# Fitting a nanobody to a sigma-70 region 2 protein

The target is an RNA polymerase sigma-70 region 2 domain-containing protein, possibly just one domain of it: MSRFQKNTTRKEAFKEIIDNYSRKLYCFLRKLGIDHEDIDELIQDVFLKLWRTEIFKSAIDLALYHLTAMHAMVFLEKAMVQVNGLTSKELMIIILKDQEEFNLTQIAQIMTSSVDEIRRIFEWACLRSINRIYKISKYGTHA

The starting binder is a nanobody: QVQLQESGGGLVQPGGSLRLSCAASGTDGDLAFMGWYRQAPGKERELVASIFGRDFTSYAESVEGRFTISRDNVKNTLYLQMNSLKPEDTAMYYCRDKLTESWGQGTQVTVSS

Structure prediction before any mutation:
Amino acid sequence: MSRFQKNTTRKEAFKEIIDNYSRKLYCFLRKLGIDHEDIDELIQDVFLKLWRTEIFKSAIDLALYHLTAMHAMVFLEKAMVQVNGLTSKELMIIILKDQEEFNLTQIAQIMTSSVDEIRRIFEWACLRSINRIYKISKYGTHA
Amino acid sequence: QVQLQESGGGLVQPGGSLRLSCAASGTDGDLAFMGWYRQAPGKERELVASIFGRDFTSYAESVEGRFTISRDNVKNTLYLQMNSLKPEDTAMYYCRDKLTESWGQGTQVTVSS
């Protein structure tokens, strides 16, 4: 049994969540191409939103990634930035799959979408990325 | 509930320094997620600095490099060290517990030009 479960106030439990996840979420937002100044604001908003929901379920990492992805999607869409020819949604799904190592079912929960939709977007984004790599290899180096 | 009391404001010349304190008390006095805000006459209250979790901090662009937020969890006190003060830093400064959404009464900082 965790010692903080016996004597922890709500604030103490929340502080532990912040400490355990802040670096992970920071790195995740950096992989999405978001600058340090904007990350500071996004992370604070995510944790404050988590606090206001007042319910910390067993899948706290999925809840945090959901809130983080939603806030990040708003930012990325307003900036109208595309990375490597990917839409913000495609980039998000690829980073969640390949860098954060979530499976498609978890990504569907994070993105509040069906597994089939997530799979379709992931597969199409992979094909687009492969086509760009093939195009570069054909003109620059042997594939 | 948390009760917050600011102190340390005053009159200072440009280029001077002040250290604000915010004493927290009550059953929810833990300083897990805190901020300093300021309000100049005729302007909206704005966030100046935040501290949360272990020691994660953030600052408004206008004060970065000049102001330092910190806390002492033994004394249950939040601090704002303000260096290189400018006339535009003149404002009422407020401590906030961002989790309980509680405010202090404020302390006046005046930087005379």

Residues are numbered sequentially along each chain, without an antibody numbering scheme. The structures are models, and every verdict on binding is a prediction drawn from them, not a measurement.

The site is helical. The binder's CDR1 loop lies by target K11, CDR2 runs from target I18 and D19 to D40 and Q44, and CDR3 reaches target F14, L48 and W51. Each step alters the reference, meaning the best design so far. Substitutions always name binder residues.

## CDR3 and the neighbouring loops

Binder A32 grazes target K11 and K15, K98 hydrogen-bonds to target Q44 and rests on L48, and L99 lies against target K11, F14 and W51. Should we expect A32→P/K98→Y/L99→E to boost binding?

No, expect a steep decline. The model finds no dependable pose. Putting a charge beside two aromatic rings is plausibly costly, though any of the three substitutions could be responsible.

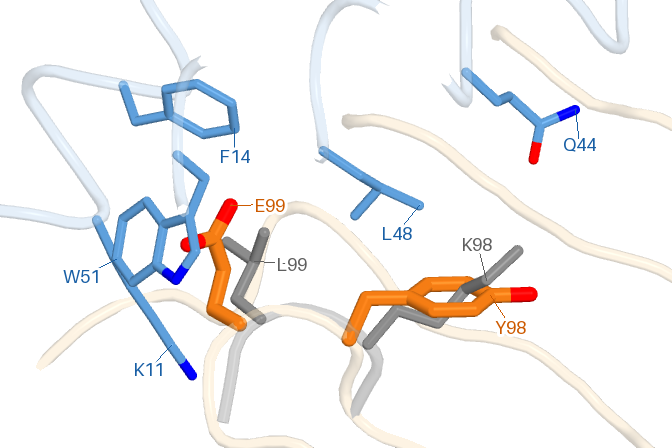
L99→E and K98→Y, laid onto the reference pose near target F14, Q44 and W51, with old side chains gray, new ones orange and target residues blue. In every panel, a dashed line is a polar contact in that particular model; a bond that most other predictions lack is treated as absent in the text.

Binder R54 hydrogen-bonds to target D19 through a backbone contact. Is the R54→L variant predicted to be the better binder?

No, it is predicted to be much worse, and its placement is uncertain. A backbone bond could in principle survive the swap, so the loss may reflect removing a positive charge near an acidic residue.

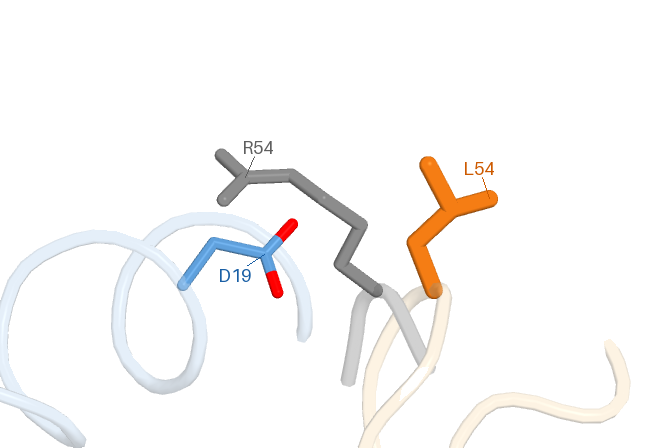
R54→L, laid onto the reference pose beside target D19.

Binder D30 touches target K11, with a backbone hydrogen bond, and sits near the like-charged E12. Binder S58 meets target D40 and, like K98, hydrogen-bonds to Q44. How should D30→N/S58→N/K98→E rank against the reference?

Far below it in predicted binding, with no trustworthy pose. Reversing the charge at 98 on a face that carries target D40 is one suspect among the three.

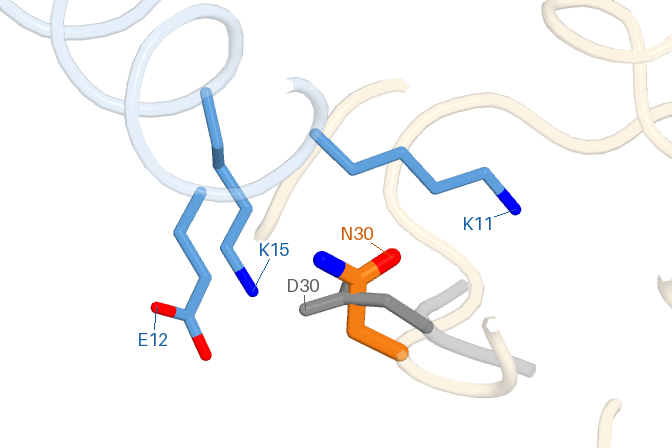
D30→N, laid onto the reference pose near target K11, E12 and K15.

Binder F56 covers target I18 and S22, while K98 holds target Q44 and L99 sits by F14 and W51. Should we expect a boost from F56→I/K98→Q/L99→F?

No, a large drop is likely, and the binder is not reliably placed. These substitutions remove a ring, remove a charge and add bulk, and their effects cannot be separated.

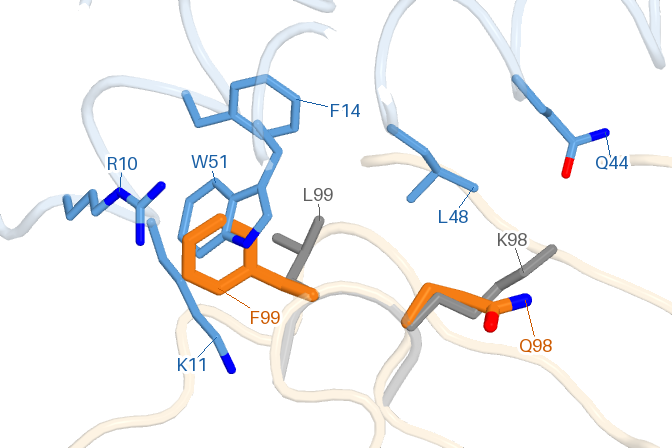
L99→F and K98→Q, laid onto the reference pose near target F14, Q44, L48 and W51.

Besides its nonpolar contacts, binder L99 makes a backbone hydrogen bond with target W51. Is L99→I alone predicted to bind better?

No, far worse, with no settled pose. Isoleucine is just as large and greasy but branches nearer the backbone, which suggests that shape matters in this arrangement of the loops.

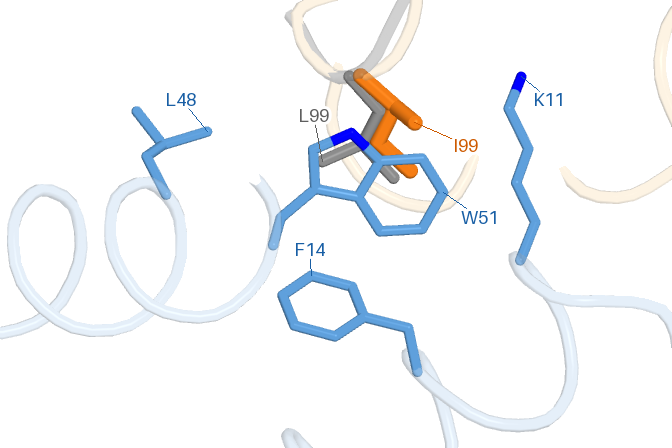
L99→I, laid onto the reference pose near target F14, L48 and W51.

Binder F33 contacts target I18, Q44 and L48, and binder F52 contacts target I18, I43 and Q44. Where should F33→W/F52→Y rank?

Far below the reference, by prediction, and no convincing complex forms. Both side chains grow over the same patch, so crowding is possible, but this step cannot say which one matters.

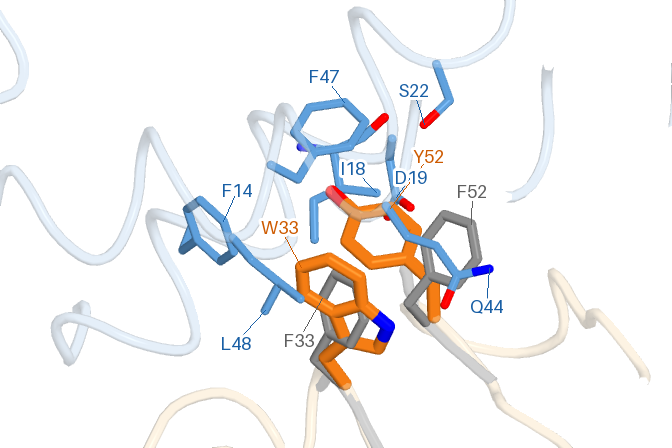
F52→Y and F33→W, laid onto the reference pose near target I18, Q44 and L48.

Binder A32 only brushes target K11 and K15, whereas L99 nestles against target F14 and W51. Should we expect A32→Q/L99→E to help?

No, expect much weaker binding and an unresolved pose. Both variants with glutamate at 99 fare badly, consistent with a nonpolar pocket, although both also alter position 32.

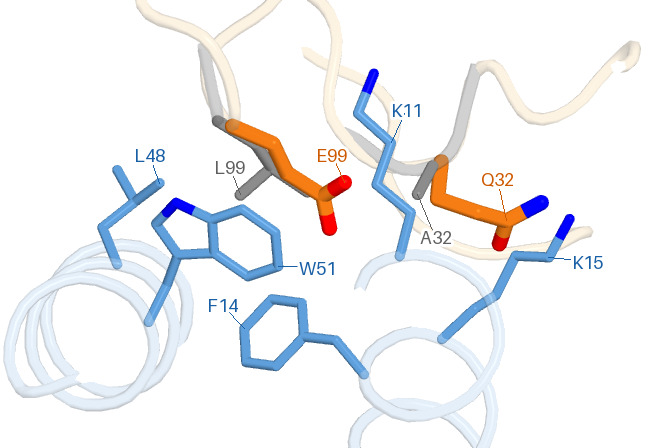
L99→E and A32→Q, laid onto the reference pose near target K11, F14, K15 and W51.

## CDR1 and the centre of the site

Binder D30 lies against target K11 near E12, and binder S50 hydrogen-bonds to target Q44. Is D30→E/S50→T predicted to be the better binder?

Yes, it is predicted better and becomes the reference. E30 touches target K11 and E12 but loses the backbone bond and stays close to a like charge. T50 rests against Q44 instead of hydrogen-bonding to it. These contacts do not readily explain the gain, and neither substitution is tested alone.

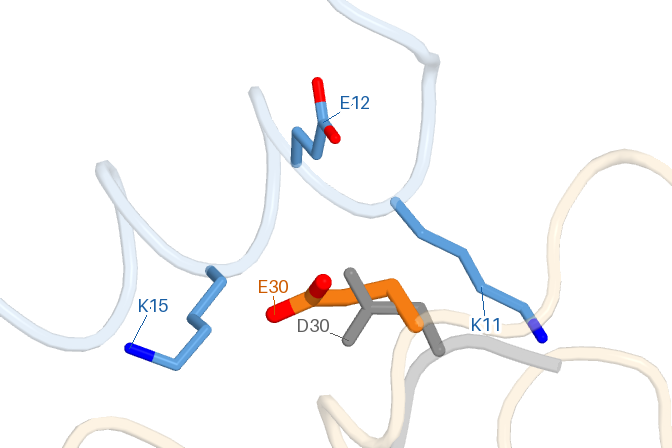
D30→E beside target K11, E12 and K15.

In this reference, binder F33 contacts target Q44 and L48, F52 contacts target I18 and Q44, and L99 contacts target F14 and W51. How should F33→L/F52→L/L99→F rank?

Far lower in predicted binding, without a credible pose. All three positions stay hydrophobic, so greasiness alone appears insufficient.

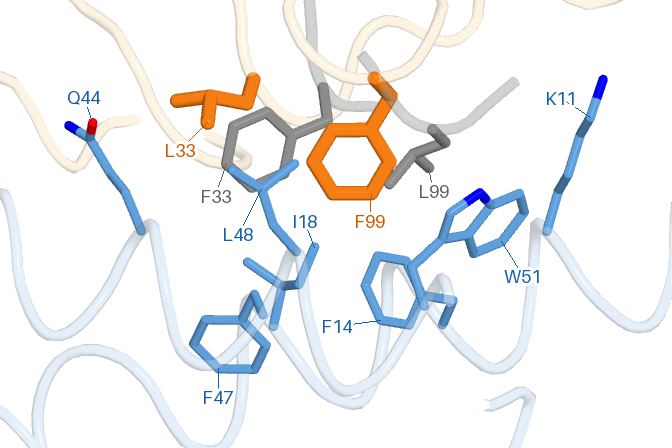
L99→F and F33→L near target F14, I18, Q44, L48 and W51.

Binder D28 hydrogen-bonds to target T9 and leans on K11, with a backbone bond there too. Binder G29 has no lasting contact. Should we expect D28→T/G29→P to boost binding?

No, expect a sharp decline. T28 keeps the backbone bond and touches target N7 and K11, P29 skims K11, and binder E30 gains a backbone bond to K11. However, the T9 bond is gone. That loss, the missing negative charge or a stiffer loop could outweigh the additions.

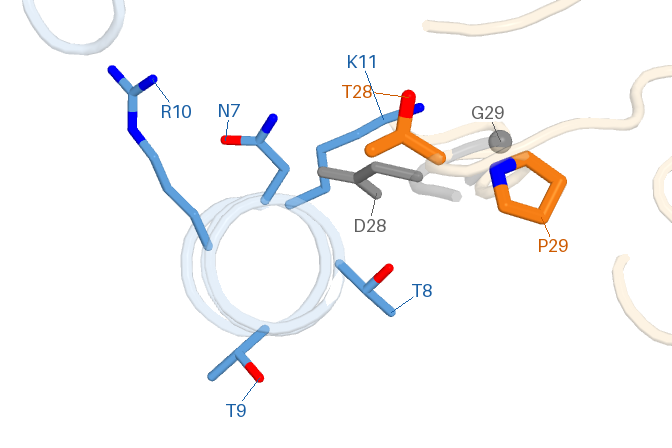
D28→T and G29→P beside target N7, T9 and K11.

Binder G29 is largely free of the target, F33 sits on target Q44 and L48, and F56 sits on target I18 and S22. Is G29→N/F33→L/F56→I predicted to bind better?

No, much worse, and the nanobody docks differently. N29 still makes no lasting contact, L33 meets target T53 and I55, and I56 meets target F56, S58, A59 and L62. The two lost rings may have helped hold the original pose.

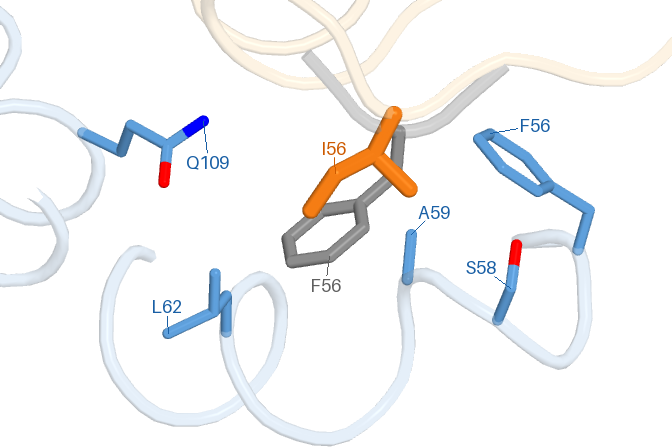
F56→I, with the old binder laid onto the new pose near target F56, S58, A59 and L62.

Binder D28 places an acid beside target T9 and K11. Where should D28→K rank?

Far below the reference in the prediction, with no clear docking position. Lysine probably repels target K11 and cannot accept a hydrogen bond as aspartate can.

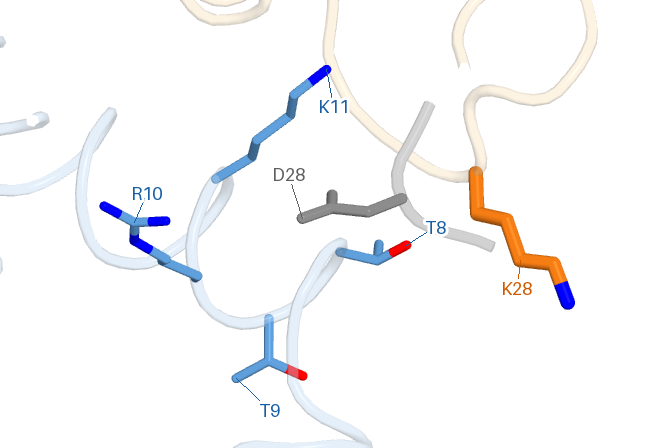
D28→K beside target T9, R10 and K11.

Arginine offers more hydrogen-bond donors at that same spot by target T9 and K11. Should we expect D28→R to improve binding?

No, a large decline is likely, and the pose is again uncertain. All three variants lacking this aspartate fare badly, suggesting that its negative charge suits this pose.

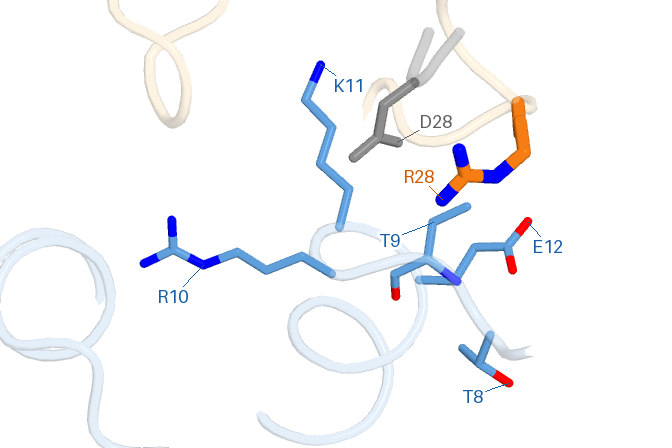
D28→R, laid onto the reference pose near target T9, R10 and K11.

Binder F33 rests on target Q44 and L48, R54 has its backbone bond with target D19, and T100 grazes target K11. Is F33→R/R54→N/T100→S predicted to be the better binder?

No, it is predicted far worse and cannot be placed with confidence. A charge enters a largely nonpolar patch while another leaves the vicinity of D19. Either could hurt, and the contribution of T100→S is unknown.

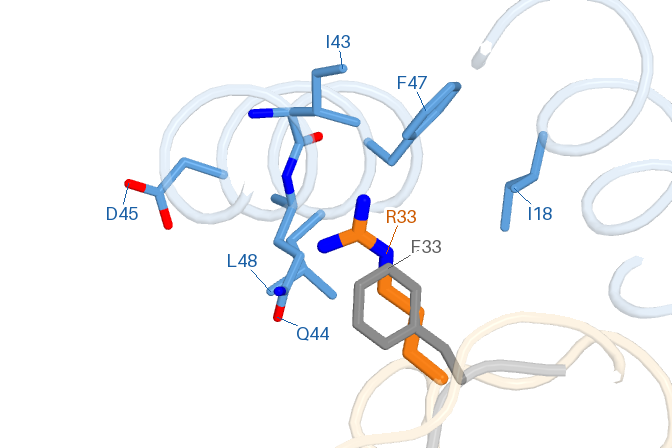
F33→R, laid onto the reference pose near target I18, Q44, F47 and L48.

## CDR2 and the hydrophobic patch

Binder F52 lies against target I18 and Q44. How should F52→Y alone rank against the reference?

Above it in predicted binding, so it is carried forward. Y52 contacts target S22 and I43 and hydrogen-bonds to D40, presumably through its new hydroxyl. The pose shifts: binder F33 gains target F47, and the binder's framework residue L47 reaches target E37 and D40. Binder D28 and E30 stop pressing on target K11, and E30 moves away from E12.

The new bond and the relieved repulsion may both help. The result also casts suspicion on tryptophan in the earlier F33→W/F52→Y pair, though that pair had a different background.

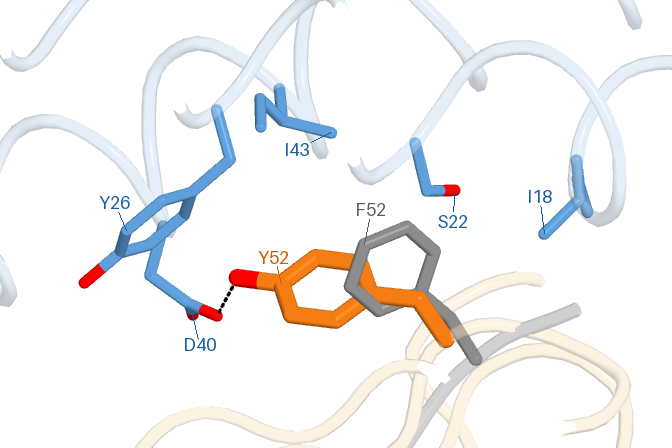
F52→Y, with the old binder laid onto the new pose near target S22, D40 and I43.

In the shifted pose, binder F33 touches target Q44 and F47, S58 touches target Y26, and L99 touches target F14 and I18. Should we expect F33→I/S58→P/L99→I to boost binding?

Yes, a boost is likely, and this becomes the reference. I33 fits against target I18 and F47, P58 keeps the Y26 contact, and I99 reaches F14, L48 and W51. Binder L47 adds a backbone hydrogen bond with target E37.

The isoleucines may share the nonpolar surface well, and proline may steady CDR2, but none earns the credit alone. L99→I by itself was strongly disfavored in the starting design, so its effect apparently depends on the pose and the accompanying substitutions.

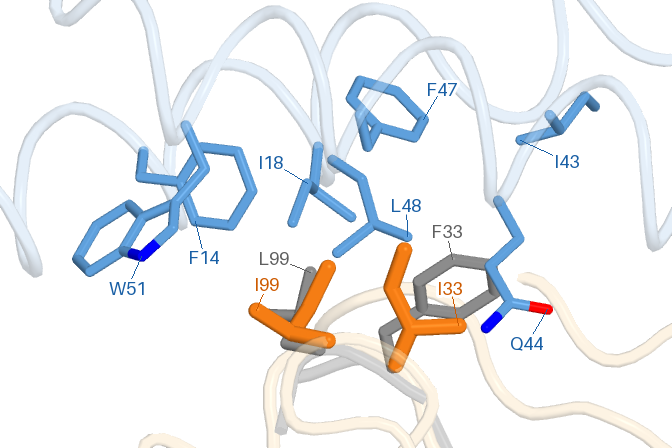
L99→I and F33→I among target F14, I18, F47, L48 and W51.

Binder Y52 bonds to target D40 and contacts S22 and I43, G53 skims target I18 and D19, and P58 rests on target Y26. Is Y52→H/G53→R/P58→L predicted to bind better?

No, far worse, with no reliable pose. Histidine may fall short of D40, arginine may crowd the space glycine leaves, and leucine gives up proline's rigidity.

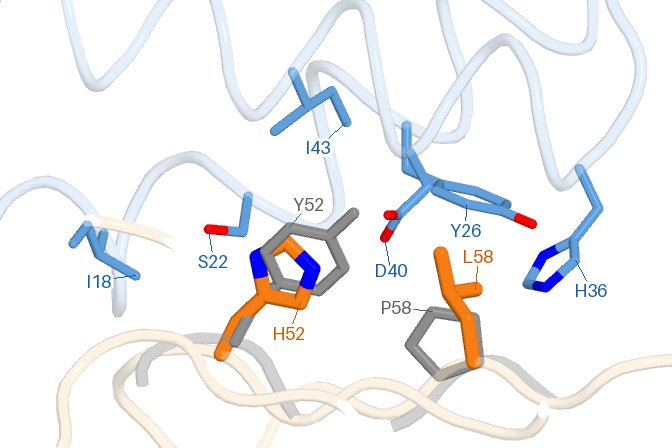
Y52→H and P58→L, laid onto the reference pose near target S22, Y26, D40 and I43.

## What the target wants

The best design carries D30→E/F33→I/S50→T/F52→Y/S58→P/L99→I. It is predicted to bind far better than the start, with a confidently modelled interface.

Its sequence is: QVQLQESGGGLVQPGGSLRLSCAASGTDGELAIMGWYRQAPGKERELVATIYGRDFTPYAESVEGRFTISRDNVKNTLYLQMNSLKPEDTAMYYCRDKITESWGQGTQVTVSS

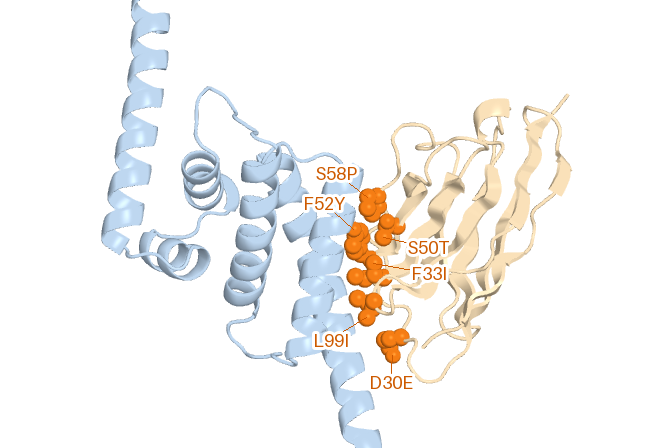
The final complex, with the target pale blue, the binder pale orange and side chains that differ from the start as orange spheres.

The predictions favor well-fitted nonpolar side chains at binder positions 33 and 99, here isoleucines covering target F14, I18, F47, L48 and W51. Binder F56 and P58 extend the packing to target Y26, and framework L47 lies along target H36, E37 and D40.

They also favor polar partners for the target's charges. Target D40 takes hydrogen bonds from binder Y52 and T50 and a salt bridge from K98, which also bonds to Q44. Binder R54 pairs with target D19, and binder E30 with target K15. Of these, only tyrosine at 52 and arginine at 54 are supported by single substitutions.

The predictions argue against a positive charge at 28, at least in the earlier pose, and against giving up R54. Variants that replace K98 or F56, or put a charge or a larger ring at 33 or 99, also fare badly, though always alongside other substitutions. Even a conservative swap needs judging afresh once the pose moves.